# Designing a nanobody against a TIGR01244 family phosphatase

The target is a TIGR01244 family phosphatase from Alphaproteobacteria, possibly one domain of a larger protein.

Target sequence: MKIETVSHKYAVSGQIVPEDVRVIAQAGYKTIVCMRPDGEAADQPRFDDIARAASGFEVKAAYVPVSGSATRSQLMQFRDVCEHLPKPVLGYCNSGARATSIYRASR

Starting nanobody (VHH) sequence: DVQLQESGGGLVQAGGSLRLSCAASGSTLEYYYLGWWRQAPGKEREFVARIFVGVIIKLADSVKGRFTISIDSAENTLALQMNRLKPEDTAVYYCFAQRSGSYWGQGTQVTVSS

The predicted pose of the binder on its target:
């Protein structure tokens, strides 16, 4: 798992597994946002499994699935995460590219 | 898929209170983008309150200070506490949940008499 800082309050990574959540919590992240729709790959952890792991560390988990470019609704939901949920936020998708792009589009 | 069922509506005098509940089956509500909307006779459906992952995001200006939105994760229910009700709060109130798709309840009638 590789985390790339994008701003003081937001970082991105590629796909995580439930076991990564401990390390993410220890690094001080308070919110994980998943932008990868369930079912993109056969070996992909489900969002619910990530969210269950996050609840064990008092880390909030949000689901804002994006296929390709984010819609206006998805941008609004992502802005709500960045503005209202506990910081810092870790966004993830398959490679981190969608998580980076939605952040830049939401600014 | 999630199925939503509202309850708690009814007739109440102005100044009174009601608590609406939205019970969910099929999925855990906490991870949904959740809210309450309302529709008065002859009007378009309007936004009331929004909550996301247990954090209150926004309340409509017309209800700030009077309404509170909350989620009970143990009961898997979304609630709207409505205080100091006014006749203009009369409407059908709808529970709304969004994740990949959008889901609405059937609505519950709230009638506030003067």
């Amino acid at each position: 798992m590789k985390i790339e800082t994008v701003s003081h309050k937001y970082a991105v990574s590629g796909q995580i597994v439930p076991e990564d959540v401990r390390v993410i919590a220890q690094a001080g992240y308070k919110t994980i946002v998943c932008m990868r729709p369930d079912g993109e790959a056969a070996d992909q952890p489900r969002f619910d499994d990530i969210a269950r792991a996050a609840s064990g560390f008092e880390v909030k988990a949000a689901y804002v699935p994006v296929s390709g470019s984010a819609t206006r609704s998805q941008l609004m939901q992502f802005r709500d995460v960045c503005e209202h949920l506990p910081k810092p936020v870790l966004g993830y998708c398959n490679s981190g590219a969608r998580a980076t792009s939605i952040y830049r589009a939401s600014r | 898929d999630v199925q939503l069922q509202e309850s708690g509506g009814g007739l109440v005098q102005a100044g009174g209170s009601l608590r609406l509940s939205c019970a969910a089956s099929g999925s855990t509500l906490e991870y949904y983008y959740l809210g309450w909307w309302r529709q008065a006779p002859g009007k378009e459906r309007e936004f009331v309150a929004r909550i996301f992952v247990g954090v209150i995001i926004k309340l409509a200006d017309s209800v700030k200070g009077r309404f509170t939105i909350s989620i009970d994760s143990a009961e898997n229910t979304l609630a709207l506490q409505m205080n100091r009700l006014k006749p203009e709060d009369t409407a059908v109130y709808y529970c709304f949940a969004q994740r990949s798709g959008s889901y609405w309840g059937q609505g519950t009638q709230v009638t506030v008499s003067s």

The site on the target comprises a strand (K60 to Y63), helical residues (including F47, D48, A51, Q77, D80, V81 and H84) and loop residues such as V64, P65 and L85. Numbering is sequential along each chain rather than by an antibody scheme. Nothing here is measured in a lab: structures are predicted, and outcomes are computed from them.

Each step makes substitutions in the current lead, the best binder so far, beginning with the starting nanobody.

## 1. Y31I and Y33E

In CDR1, Y31 rests against target F47 and A51, while Y33 contacts target Q77 and hydrogen-bonds to D80. The variant underperforms badly in silico, and no reliable pose emerges. Lost aromatic packing or repulsion between glutamate and D80 could be responsible.

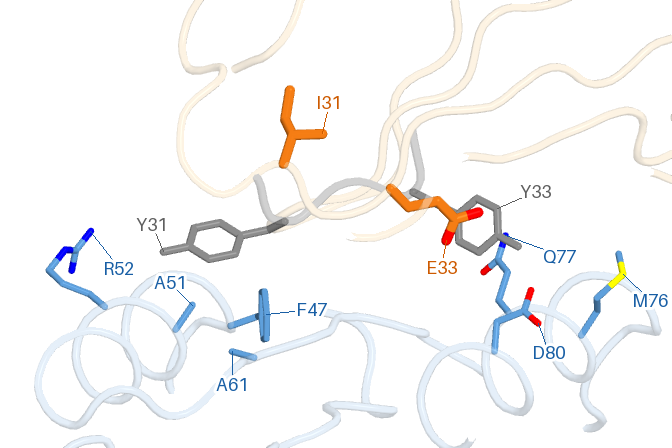
Y31I and Y33E near target F47, A51, Q77 and D80, with old side chains gray, new ones orange and target residues blue. These views use one predicted model apiece and draw its polar contacts as dashes; some don't hold up in repeat predictions, and the text doesn't count them.

## 2. V53M

V53 in CDR2 sits against target K60, A61, A62 and L85, and its backbone hydrogen-bonds to K60. With methionine, the design underperforms in silico by a wide margin. The binder cannot be placed with confidence, perhaps because the longer side chain does not fit beside the strand.

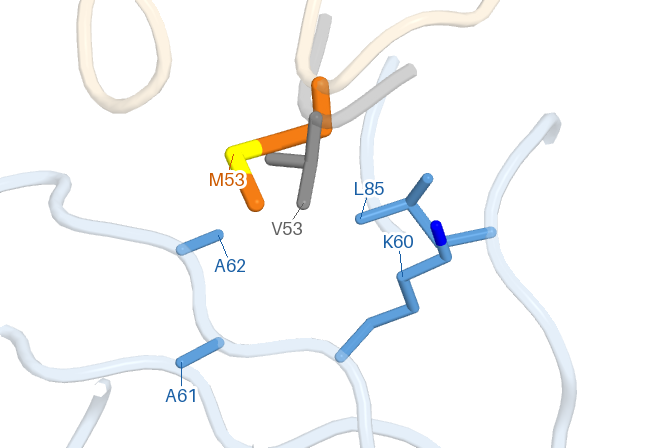
V53M with target K60, A61, A62 and L85.

## 3. I57H

I57, also in CDR2, lies against target D80 and H84. In silico, histidine greatly underperforms it. The pose becomes uncertain; a polar ring may be a poor replacement for aliphatic packing on this helix.

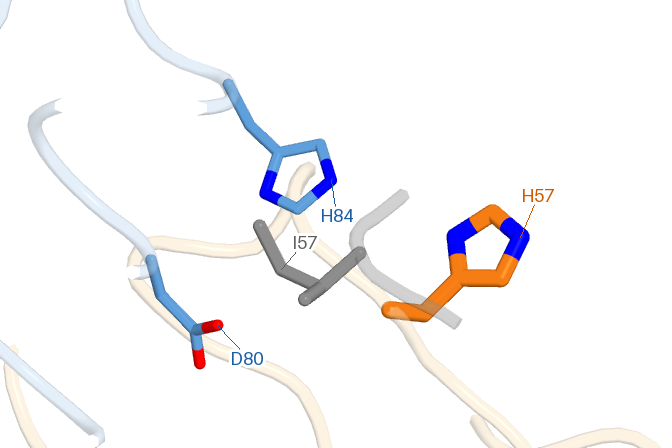
I57H beside target D80 and H84.

## 4. Q98K

Q98 in CDR3 hydrogen-bonds to target Q77. The lysine variant outperforms the starting design in silico and becomes the current lead.

K98 trades that hydrogen bond for packing against Q77. Elsewhere, binder Y31 gains contact with target A61, while binder V53 loses target A61 and A62. The long lysine chain may lie well along the helix, and its charge may suit a site containing acidic residues, although no new salt bridge appears.

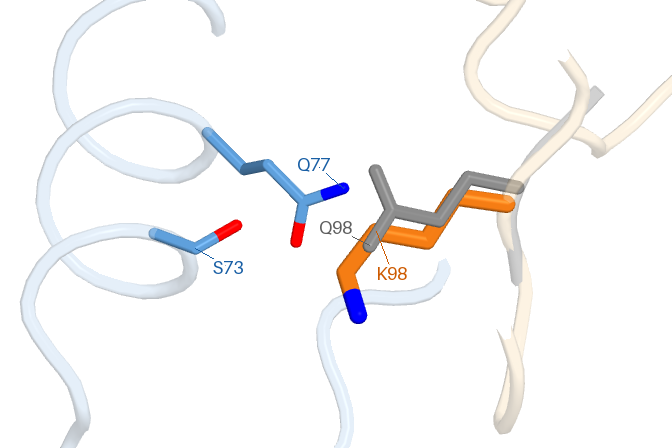
Q98K with target S73 and Q77.

## 5. Y33M and K98Q

Binder Y33 and K98 both touch target Q77, and Y33 hydrogen-bonds to target D80. This pair heavily underperforms the current lead in silico and leaves no dependable pose. Since K98Q restores the starting residue, the lost pose points to Y33M, which removes both the ring and its hydroxyl.

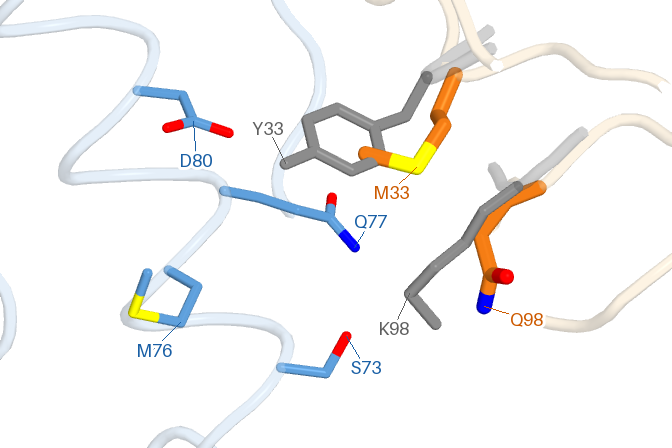
Y33M and K98Q near target S73, Q77 and D80.

## 6. Y33P and S100D

Y33 engages target Q77 and D80, whereas S100 in CDR3 only grazes target Y63. Together, the substitutions underperform severely in silico.

P33 hardly reaches Q77, and D100 stays at the edge of Y63. The binder shifts: its Y32 finds target D48 and Y63, but its V53 loses the backbone bond to target K60. Proline may distort CDR1, though this step cannot separate the two substitutions.

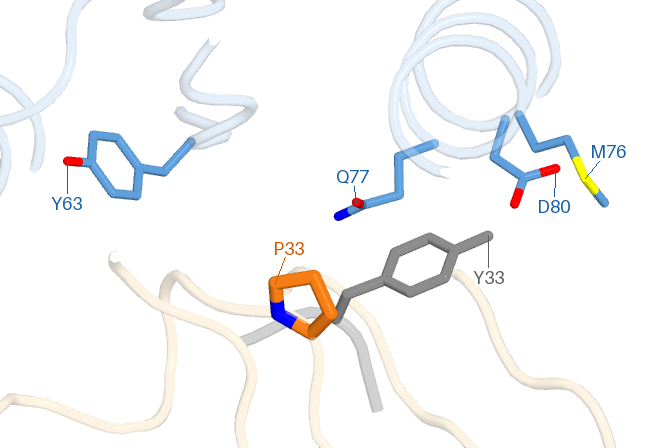
Y33P with target Y63, Q77 and D80.

## 7. Y31V and S100M

In the current lead, Y31 covers target F47, A51 and A61, and S100 brushes target Y63. The result is a large underperformance in silico. V31 keeps only a faint contact with F47, while M100 meets target P65. Valine is probably too short to span the patch, but methionine may also contribute to the loss.

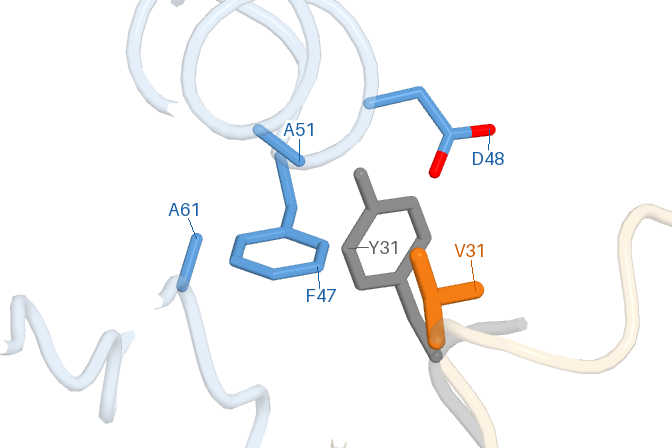
Y31V near target F47, A51 and A61.

## 8. Y33P

Proline now replaces Y33, the partner of target Q77 and D80, with no accompanying change. It underperforms sharply in silico, without a trustworthy pose. Y33P is therefore damaging by itself, plausibly through lost tyrosine contacts and a constrained backbone, and S100D need not explain step 6.

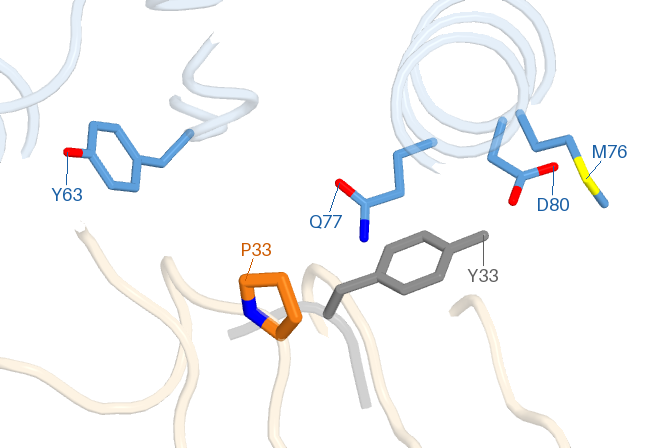
Y33P beside target M76, Q77 and D80.

## 9. K98Q and S100E

Binder K98 leans on target Q77, and S100 lightly touches target Y63. The variant underperforms the current lead in silico. Q98 recovers its hydrogen bond to Q77 and E100 reaches target P65; binder V53 regains target A62, while binder Y31 loses target A61. This partly reverses step 4, suggesting that losing lysine is the cost, although glutamate's share is unknown.

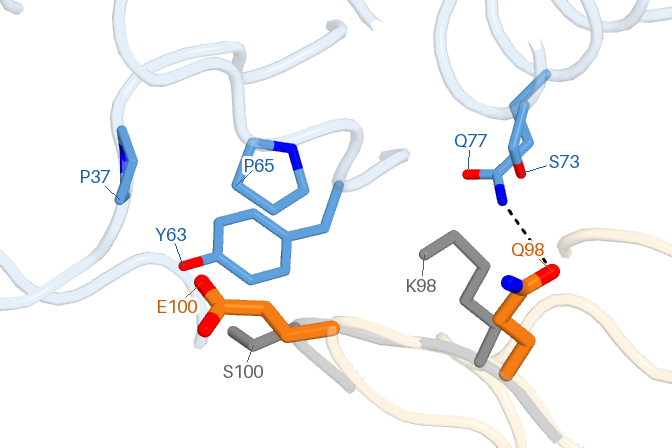
K98Q and S100E with target Y63, P65 and Q77.

## 10. F52N and I57L

F52 in CDR2 occupies a hydrophobic patch of target A62, V64 and V81. Binder I57 contacts target D80 and H84, with a backbone hydrogen bond to H84. In silico, the double substitution underperforms.

N52 merely skims target A62, V81 and L85, and L57 keeps H84 but loses D80. Small, polar asparagine probably covers the patch poorly, though either change could matter.

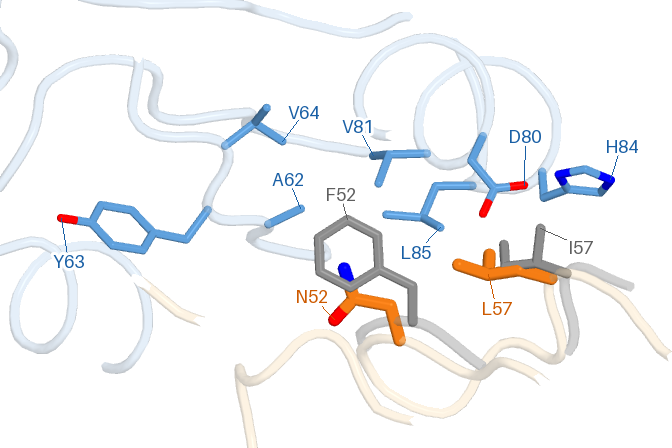
F52N and I57L near target A62, V64, D80, V81 and H84.

## 11. Y33I

Isoleucine replaces the tyrosine that lies on target Q77 and hydrogen-bonds to D80. The design strongly underperforms in silico. I33 scarcely meets Q77 and the binder moves, bringing its I56 onto target D80 and H84 while breaking the backbone bond to target K60. Hydrophobicity alone seems unable to replace tyrosine's reach and hydroxyl.

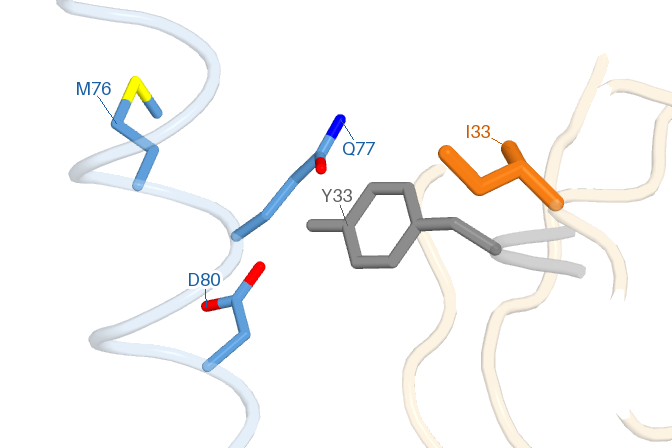
Y33I with target M76, Q77 and D80.

## 12. Y31F and Y33P

Binder Y31 spans target F47, A51 and A61, and binder Y33 holds target Q77 and D80. Changing both gives a design that underperforms drastically in silico and has no credible pose. Y33P does this alone, so we learn little about phenylalanine at position 31.

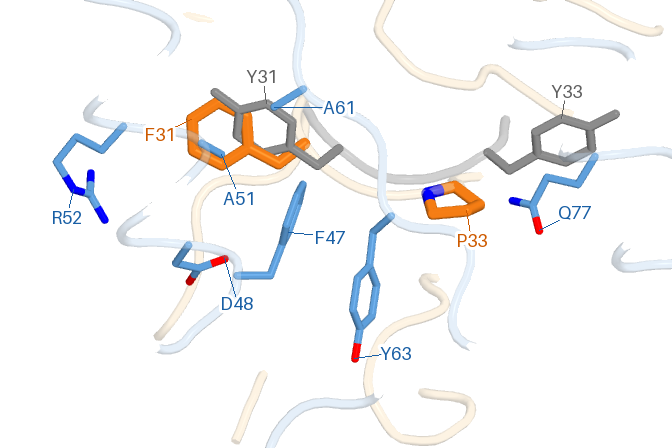
Y31F and Y33P near target F47, A51, A61 and Q77.

## 13. T28S and S100D

T28 in CDR1 has no consistent target contact, and S100 is only just in reach of target Y63. This pair outperforms the current lead in silico, so both substitutions are carried forward alongside Q98K.

D100 hydrogen-bonds to Y63, while S28 still has no stable partner. A carboxylate is a good acceptor for a tyrosine hydroxyl, making that bond a plausible explanation, although neither substitution is tested alone. In step 6, Y33P may have masked any benefit of the same aspartate.

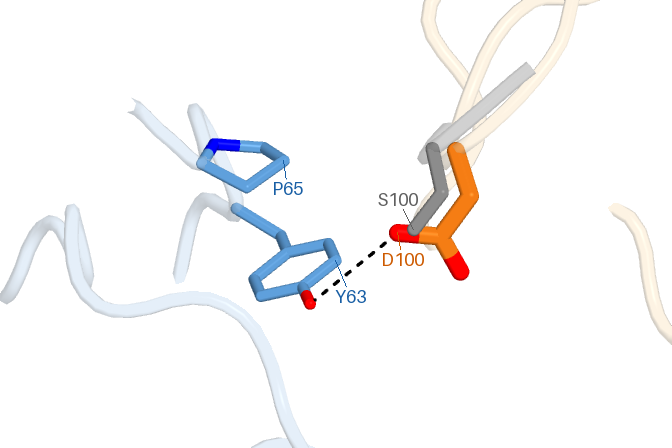
S100D with target Y63 and P65.

## 14. K98S

K98 still lies along target Q77 in the new lead. Serine underperforms it in silico by a large margin. S98 makes no lasting target contact, presumably because it is too short to reach Q77 as lysine and glutamine do.

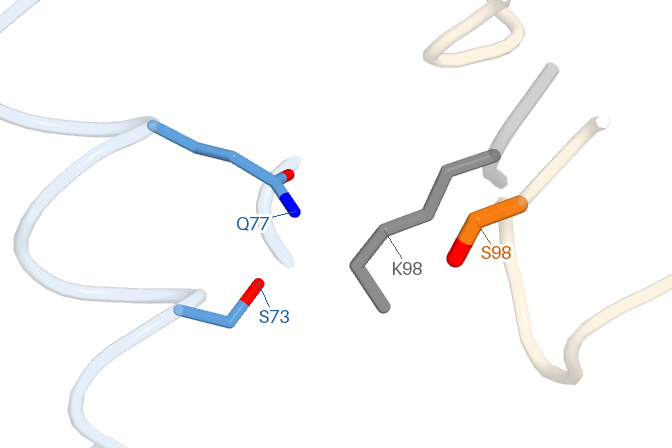
K98S beside target S73 and Q77.

## 15. R50K and D100V

R50 in CDR2 forms a salt bridge with target D80, and binder D100 hydrogen-bonds to target Y63. In silico, the variant greatly underperforms the current lead.

K50 retains the salt bridge, but V100 only brushes Y63 and P65, and binder F52 loses target V64. Valine's side chain cannot accept a hydrogen bond, and lysine may not reproduce arginine's geometry. Either could account for the loss.

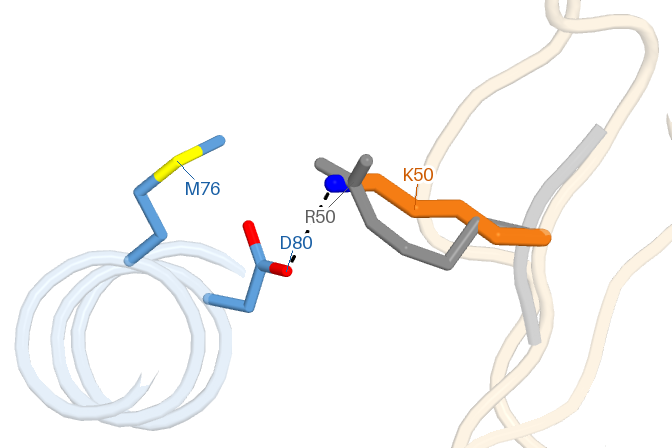
R50K with target M76 and D80.

## 16. G54P

G54 in CDR2 makes only glancing contact with target K60. With proline there, the design underperforms badly in silico.

P54 packs against K60, but binder V53 loses its backbone bond to K60 and its contact with target L85, and binder V55 leaves target H84. Binder D100 packs against target Y63 but also nears the like charge of target D38. The loop probably needs a backbone shape that glycine allows and proline does not.

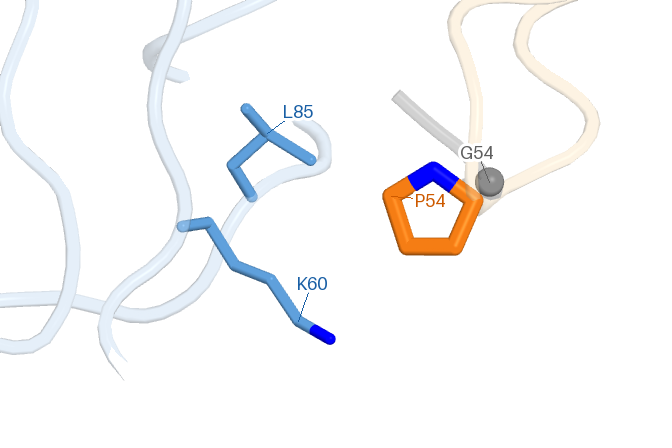
G54P near target K60 and L85.

## The final design

The best design comes from step 13 and carries T28S, Q98K and S100D. It far outperforms the starting nanobody in silico, with a confidently predicted interface.

Final sequence: DVQLQESGGGLVQAGGSLRLSCAASGSSLEYYYLGWWRQAPGKEREFVARIFVGVIIKLADSVKGRFTISIDSAENTLALQMNRLKPEDTAVYYCFAKRDGSYWGQGTQVTVSS

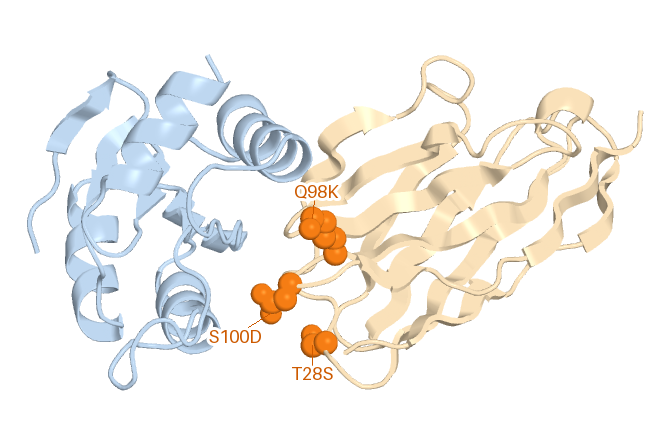
The final complex, with the target pale blue, the binder pale orange and the side chains from T28S, Q98K and S100D as orange spheres.

## What this target wants from a binder

In CDR1, the predictions favor two tyrosines: Y31 over target F47, A51 and A61, and Y33 against target Q77 and D80. The evidence is firmer for Y33, since Y31 is never changed alone.

In CDR2, the favored design has R50 pairing with target D80, aromatic F52 on the hydrophobic patch, and aliphatic V53, V55 and I57 around target H84 and L85. G54 appears to support the backbone bond from V53 to target K60.

In CDR3, the predictions favor a long lysine at 98 against target Q77 and, less certainly, aspartate at 100 bonding to target Y63. Binder R99 forms a salt bridge with target D48 but is never varied.

The predictions argue against replacing Y33, putting proline at 33 or 54, and using methionine at 53, histidine at 57 or serine at 98. New contacts are unlikely to improve predicted binding if they come at the expense of these core interactions.